The target is an alpha/beta hydrolase from Mycobacterium.

Target sequence: MLDAVHGAAQAVWDLRRLLSWIRSQQADPMIGLNGISLGGLLSALVASLDDGLTCAILGVPAVDVVDLIGRHAGISGHRRLRQTMNTAKPIGRRISPLALTPRTPQSGRFIYAGVADRLVHPRDQVTRLWEHWSKPEIHWYRGGHTGFFGSQPVQRFVDAALVQSGLVDPAPLRRRR

Starting binder sequence: MNKKFKKELKKIAKKIAKKMKKRFKKAIDDDNDDDDDDDDRRRLLLLFFGMITIIVKYPDDVLFVPLNFSLFPF

Computed backbone of the complex, before any changes:
């Protein structure tokens, strides 16, 4: 558990250093993040620590890793895991997006998630982040955690978010892969 | 001029994604229970679809730079 918390902190540090490097190479760039699942958690953390994001698009975002791991590991039968998680709970909350205030402008915040997601639970994870981020634009797709793969409605939502935030010009400038 | 920027950005992003993948795989391997490692590992791997796309707009171009650190192959 502590390794996952340290890994997330190191990932956020590396991402922020990369963003700083980008800003050192280009005059006044617009920067956005589109993160999925664990990438959604990391993007939400960066959006809460970095002042310079134009846009943060969070797909199926995990927001409470300690609770999420405990829920899926069958905690009642796993004494060693239960002991480790009880010790790690205060640390996990310190690196949760719910413990931070988002710095990304309200108009640049976007979330999509699956109504039937059993890994990143709609109420226990996604809705908590959505409320904490002051109810940004959100798209609920039909299906579970992987239902965003190949989803045209999800792709249209992401494309609209990029255009609305100013990162991408409207057609015909839509980028291919 | 901007060709060097694009190349270096993609190189750094790949390096960071590789580091992330290694860290999160280690964290999952260390946290697994002894009783049923394959089922627990598979559920945790599904949780860690780990990808971030960085979008950078500057005067001459817009770049989409993926950092793929997913532990589930796809």
């Amino acid at each position: 558990m502590l390794d996952a918390v340290h890994g997330a902190a190191q990932a956020v540090w590396d991402l922020r250093r990369l963003l700083s490097w980008i800003r050192s190479q280009q005059a006044d760039p617009m920067i956005g993040l589109n993160g999925i699942s664990l990438g959604g958690l990391l993007s939400a953390l960066v959006a809460s620590l970095d002042d310079g994001l134009t846009c943060a698009i969070l797909g199926v975002p995990a927001v409470d890793v300690v609770d999420l791991i405990g829920r899926h590991a069958g905690i009642s039968g796993h004494r060693r895991l239960r002991q480790t998680m009880n010790t790690a709970k205060p640390i996990g909350r310190r690196i949760s997006p719910l413990a931070l205030t988002p710095r990304t402008p309200q108009s640049g915040r976007f979330i999509y998630a699956g109504v039937a997601d059993r890994l990143v639970h709609p109420r226990d994870q996604v809705t908590r982040l959505w409320e904490h981020w002051s109810k940004p634009e959100i798209h609920w797709y039909r299906g579970g955690h992987t239902g965003f793969f190949g989803s045209q409605p999800v792709q249209r939502f992401v494309d609209a978010a990029l255009v609305q935030s100013g990162l991408v010009d409207p057609a015909p400038l839509r980028r291919r892969r | 001029m901007n060709k060097k920027f694009k190349k270096e950005l993609k190189k750094i992003a790949k390096k960071i994604a590789k580091k992330m993948k290694k860290r999160f795989k280690k964290a999952i391997d260390d946290d697994n229970d002894d009783d049923d490692d394959d089922d627990d590992r598979r559920r945790l791997l599904l949780l860690f679809f780990g990808m971030i796309t960085i979008i950078v707009k500057y005067p001459d171009d817009v770049l989409f730079v993926p950092l793929n650190f997913s532990l589930f192959p796809f």

All structures and binding effects here are computed predictions, not measurements.

## Candidate 1

The binder takes p.Phe5Asn, p.Lys57Ala and p.Leu67Phe. Phe5 rests on target Trp21, Ile22, Gln25 and Gln26, Lys57 forms a salt bridge with target Asp169, and Leu67 grazes target Leu15. Set against the starting sequence, predicted affinity comes out behind.

Phe67 gains packing, but Asn5 only hydrogen-bonds to target Gln25 and Ala57 loses the salt bridge. These losses probably outweigh the gain. The start remains the parent sequence, the best design so far.

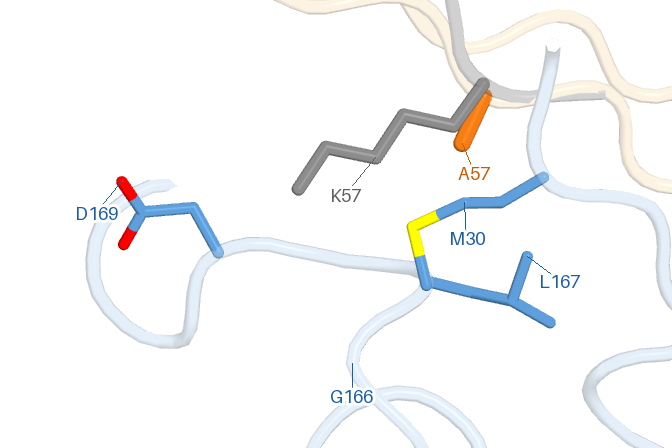
p.Lys57Ala beside target Met30, Gly166, Leu167 and Asp169, with the old side chain gray, the new one orange and target residues blue. Throughout, dashed lines are the polar contacts of just the one model drawn; the text goes by what most predictions agree on, which may be fewer bonds.

## Candidate 2

p.Leu9Phe enlarges a first-helix residue lying against target Leu18, Trp21 and Ile22. It has a neutral influence on modelled binding and is not kept. The ring meets the same residues, suggesting that either hydrophobic side chain serves.

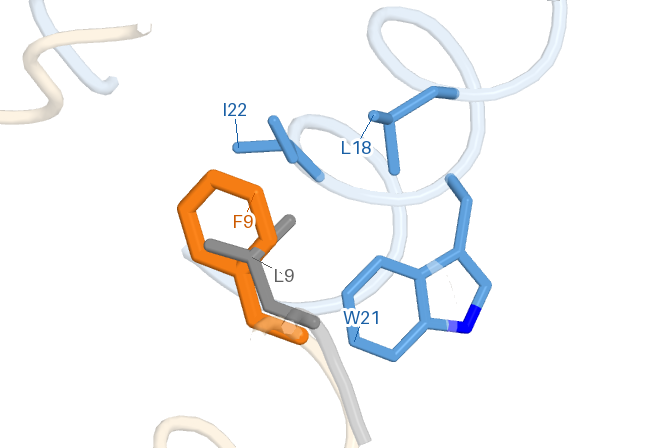
p.Leu9Phe with target Leu18, Trp21 and Ile22.

## Candidate 3

Here p.Asp40Leu, p.Phe49Trp and p.Tyr58Asp are combined. Binder Asp40, in the second helix, skims target His78; loop residue Phe49 contacts target Ile36, Ser37, Phe148 and Phe149; Tyr58 leans on target Gln26. The predicted effect is favorable, and this becomes the parent sequence.

Leu40 settles against target His72, Ser76 and His78, while binder Asp39 and Arg43 gain hydrogen bonds nearby. Trp49 keeps target Phe148, and Asp58 makes little contact. Better anchoring of the second helix is plausible, though no substitution is isolated.

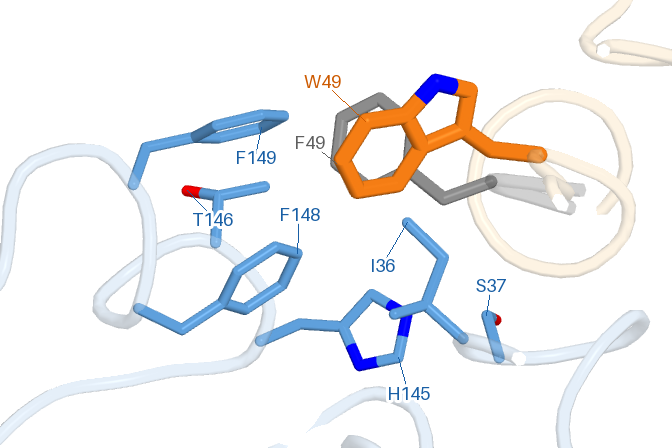
p.Phe49Trp among target Ile36, Ser37, Phe148 and Phe149.

## Candidate 4

p.Lys57Arg alters the first-strand residue that pairs with target Met30 and Asp169. The computed verdict is neutral, and Lys57 stays. Arginine adds a hydrogen bond to the target Leu167 backbone, but the retained positive charge probably matters more.

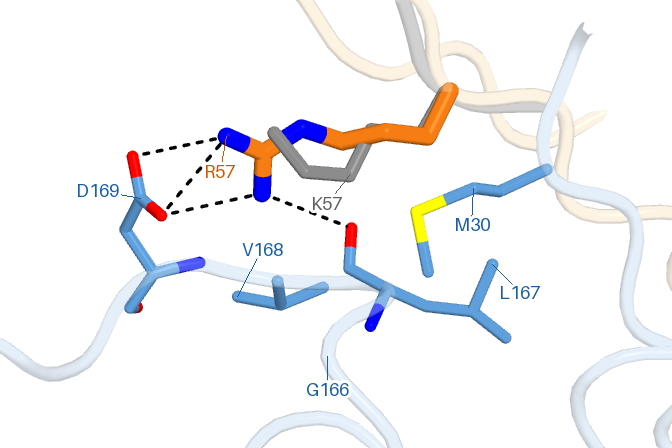
p.Lys57Arg near target Met30, Leu167 and Asp169.

## Candidate 5

p.Leu47Ile reshapes a second-helix side chain touching target Leu68, His72 and Leu119. Predicted affinity comes out even with the parent sequence, which stands. Isoleucine reaches the same partners, so the branching position seems unimportant.

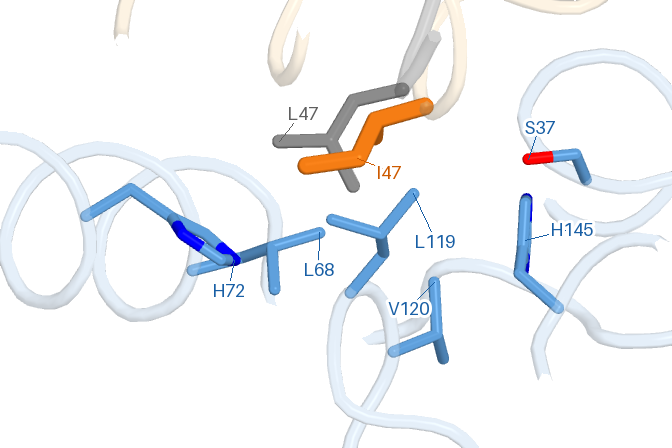
p.Leu47Ile with target Leu68, His72 and Leu119.

## Candidate 6

The first helix takes p.Leu9Lys, p.Ile12Val and p.Ala27Ser. Binder Leu9 and Ile12 cover target Leu18 and Trp21, and Ala27 meets target Asp3 and Ala4. The combination strongly disfavors modelled binding and is dropped.

Val12 and Ser27 keep their partners. Lys9 leaves target Leu18 and hydrogen-bonds to target Gln26, and binder Phe5 loses most of its packing. Charge in this hydrophobic patch is the likeliest cause, though the others may contribute.

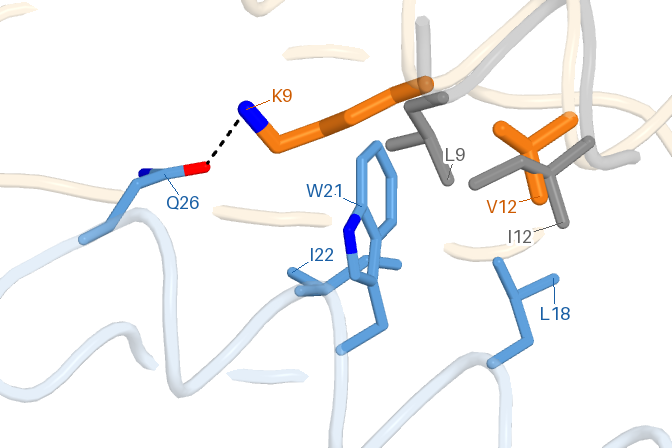
p.Leu9Lys and p.Ile12Val facing target Leu18, Trp21, Ile22 and Gln26.

## Candidate 7

p.Ile52Met changes a first-strand residue nestled against target Leu15, Gly39 and Leu42. Its predicted effect is null, so Ile52 stays. Methionine keeps Leu15 and trades the other two for target Leu33 and Ser43, apparently an even exchange.

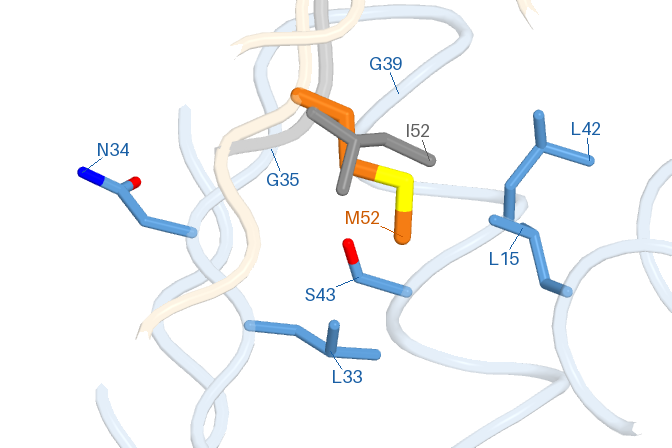
p.Ile52Met among target Leu15, Leu33, Gly39, Leu42 and Ser43.

## Candidate 8

The first strand takes p.Met51Asn, p.Ile55His and p.Lys57Ile. The old residues form backbone hydrogen bonds with target Ile36, Gly32 and Met30, respectively, and Ile55 also touches target Leu33, Leu162 and Leu167. The computed verdict is unfavorable, and none is kept.

The backbone pairing survives, which points to the side chains. Ile57 cannot form the salt bridge to target Asp169, and His55 loses target Leu33 and brings polarity among leucines.

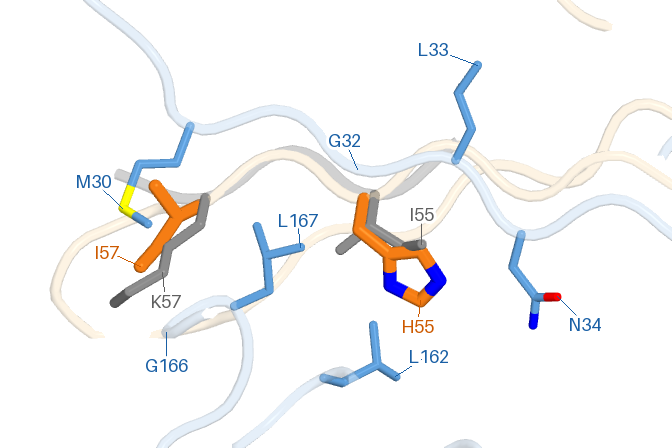
p.Ile55His and p.Lys57Ile along target Met30, Gly32, Leu33, Leu162 and Leu167.

## Candidate 9

This candidate carries p.Arg23Met, p.Leu40Phe and p.Arg43Lys. Binder Arg23 lies on target Gly7 and Gln10, Leu40 on target His72, Ser76 and His78, and Arg43 hydrogen-bonds to target His72 and Ser76. Predicted affinity comes out level, leaving the parent sequence unchanged.

Met23 retains the packing, Phe40 additionally reaches target Ala73 and Leu81, and Lys43 loses the hydrogen bonds. Gains and losses may cancel.

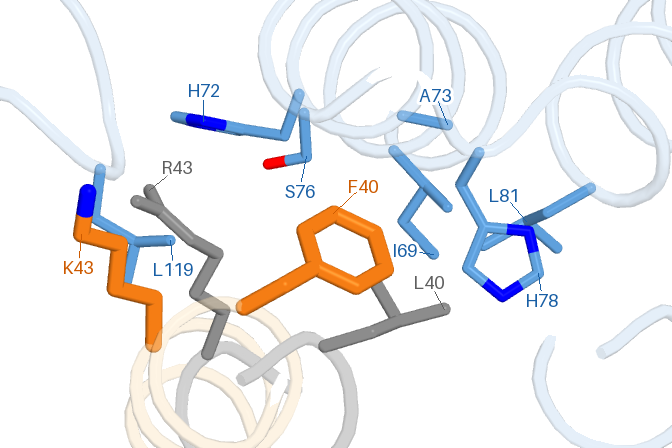
p.Leu40Phe and p.Arg43Lys near target His72, Ala73, Ser76, His78 and Leu81.

## Candidate 10

p.Leu40Phe is joined by p.Val62Asn and p.Phe69Glu. Binder Leu40 sits by target His78, Val62 brushes target Leu167, and loop residue Phe69 covers target Leu38, Gly39 and Leu42. The set strongly disfavors predicted binding and is discarded.

Phe40 packs as in candidate 9, Asn62 stays peripheral, and Glu69 finds no stable partner. Replacing a ring with a charge beside target leucines probably does most of the damage.

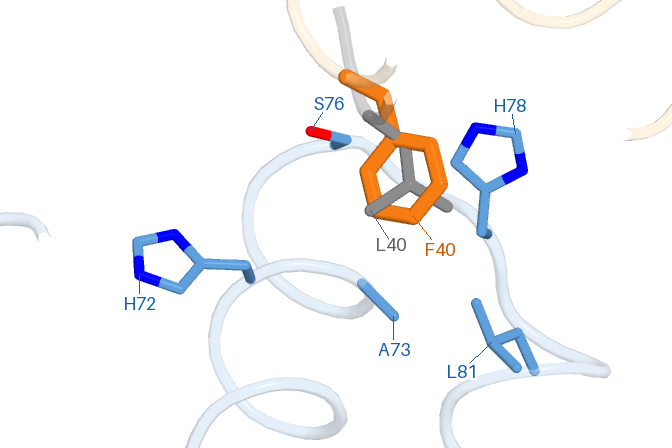
p.Leu40Phe with target His72, Ala73, Ser76, His78 and Leu81.

## Candidate 11

The substitutions are p.Ile16Gln, p.Ile55Met and p.Phe69Met. Binder Ile16 touches target Asp14 and Leu18, Ile55 the target strand around Gly32, and Phe69 target Leu38, Gly39 and Leu42. The modelled effect is unfavorable, and the parent sequence stands.

Met55 adds target Asn34, but Gln16 loses Leu18 and Met69 keeps only Leu42. Thinner hydrophobic coverage is the likely cost.

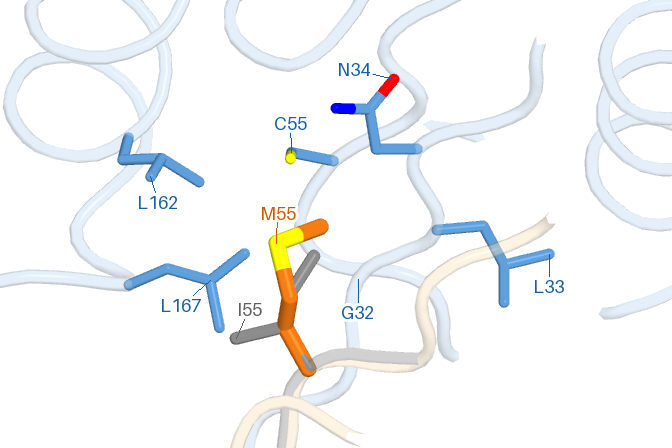
p.Ile55Met beside target Gly32, Leu33, Asn34, Leu162 and Leu167.

## Candidate 12

p.Asp31Leu replaces a first-helix residue that hydrogen-bonds to the target Met1 backbone. The computed verdict is favorable, making this the parent sequence.

Leu31 packs against target Ile69, which binder Leu47 now also reaches, and binder Leu40 shifts onto target Ala73 and Leu81. This hydrophobic cluster appears to be worth more than a hydrogen bond to the chain's end.

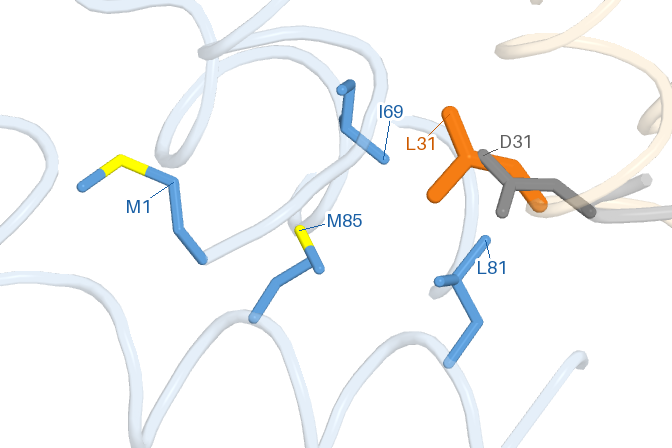
p.Asp31Leu with target Met1, Ile69, Leu81 and Met85.

## Candidate 13

p.Lys57Arg is tried in the new parent sequence, where Lys57 still pairs with target Asp169. Predicted affinity comes out even, and lysine stays. Arginine keeps the salt bridge and hydrogen-bonds to the backbone of target Gly166 and Leu167, without evident benefit.

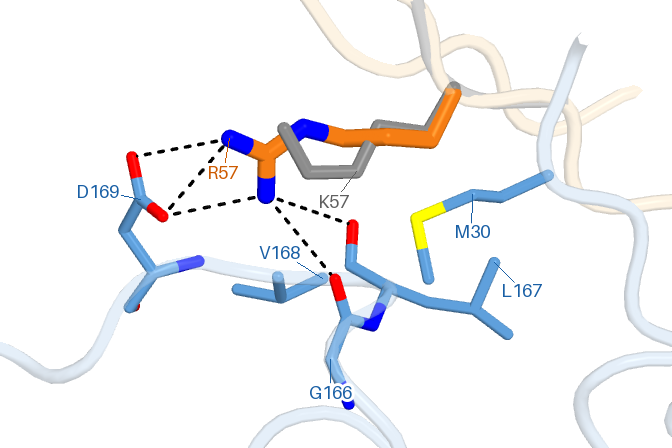
p.Lys57Arg near target Gly166, Leu167 and Asp169.

## Candidate 14

p.Leu46Gln and p.Leu47Ile accompany p.Lys57Arg. Both binder leucines touch target Leu119, and Lys57 pairs with target Asp169. Their joint influence on modelled binding is neutral, and none is kept.

Gln46 still meets Leu119, Ile47 leaves it but holds target Leu68, Ile69 and His72, and Arg57 preserves the salt bridge. The main contacts persist, probably explaining the tolerance.

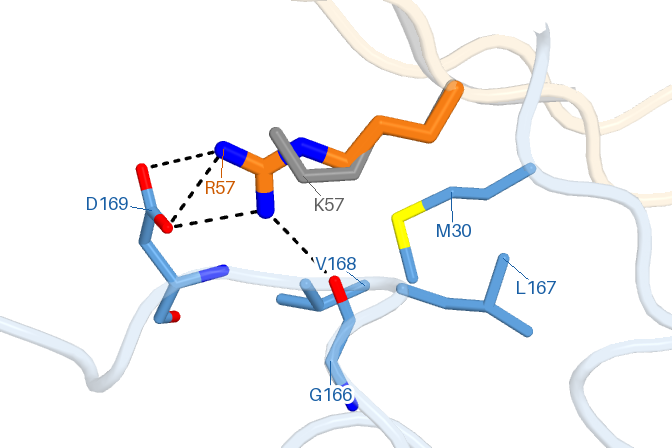
p.Lys57Arg with target Met30, Gly166, Leu167 and Asp169.

## Candidate 15

The binder takes p.Met20Tyr, p.Arg43Ile and p.Ile55Val. Met20 rests on target Ala11 and Leu15, Arg43 hydrogen-bonds to target His72 and Ser76, and Ile55 touches target Gly32 and Leu167. The predicted effect is unfavorable, so all are dropped.

Val55 keeps its partners, while Ile43 loses the hydrogen bonds. Tyr20 abandons Leu15 and bonds to target Asp14, which loses its salt bridge with binder Arg23. Since candidate 9 tolerates losing Arg43, the bulky tyrosine is a reasonable suspect.

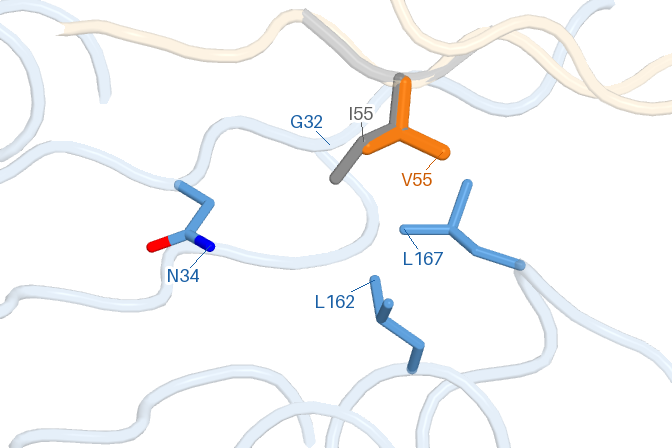
p.Ile55Val beside target Gly32, Asn34, Leu162 and Leu167.

## Candidate 16

This candidate combines p.Phe5Leu, p.Leu40Asp and p.Trp49Arg. Binder Phe5 covers target Trp21 and Ile22, Leu40 meets target Ala73, His78 and Leu81, and Trp49 now contacts target Ile36, Ser37, Phe148 and Phe149. The computed verdict is unfavorable, and the parent sequence stands.

Leu5 loses Ile22, Asp40 retains only a hydrogen bond to His78, and Arg49 makes only glancing contact. Lost packing at any of these sites could be responsible.

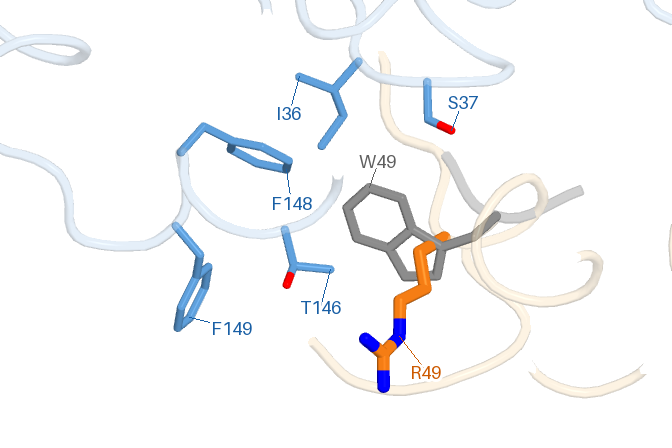
p.Trp49Arg among target Ile36, Ser37, Thr146, Phe148 and Phe149.

## What the predictions favor

Candidate 12 is the best overall and is predicted to bind far better than the start. It carries p.Asp31Leu, p.Asp40Leu, p.Phe49Trp and p.Tyr58Asp.

Final binder sequence: MNKKFKKELKKIAKKIAKKMKKRFKKAIDDLNDDDDDDDLRRRLLLLFWGMITIIVKDPDDVLFVPLNFSLFPF

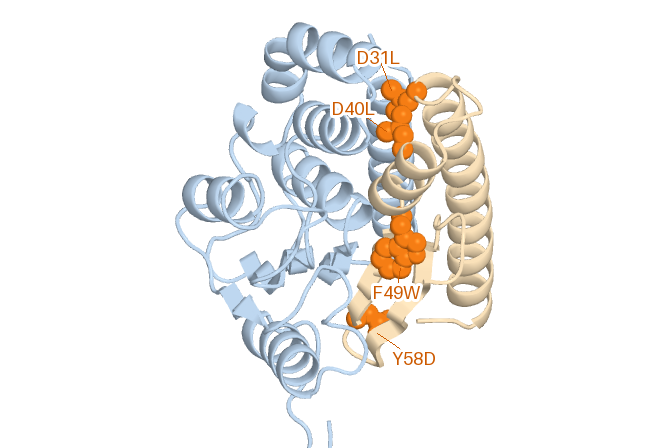
The final complex, with the target pale blue, the binder pale orange and side chains that differ from the start as orange spheres.

The predictions favor a binder strand, residues 51 to 57, paired with target Met30 to Ile36 and flanked by hydrophobic packing. Binder position 57 suits lysine or arginine opposite target Asp169, and position 52 accepts isoleucine or methionine. Along the first helix, nonpolar side chains at 5, 9, 12, 16 and 20 cover the target face from Ala11 to Ile22.

Leucine at binder position 31, against target Ile69, is the only gain traced to a single substitution. The models also favor leucine or phenylalanine at 40, leucine or isoleucine at 47, and aromatic rings at 49 and 69. They argue against charge at 9, 31, 40, 49 and 69 and against removing it at 57, although most of that evidence comes from combined substitutions.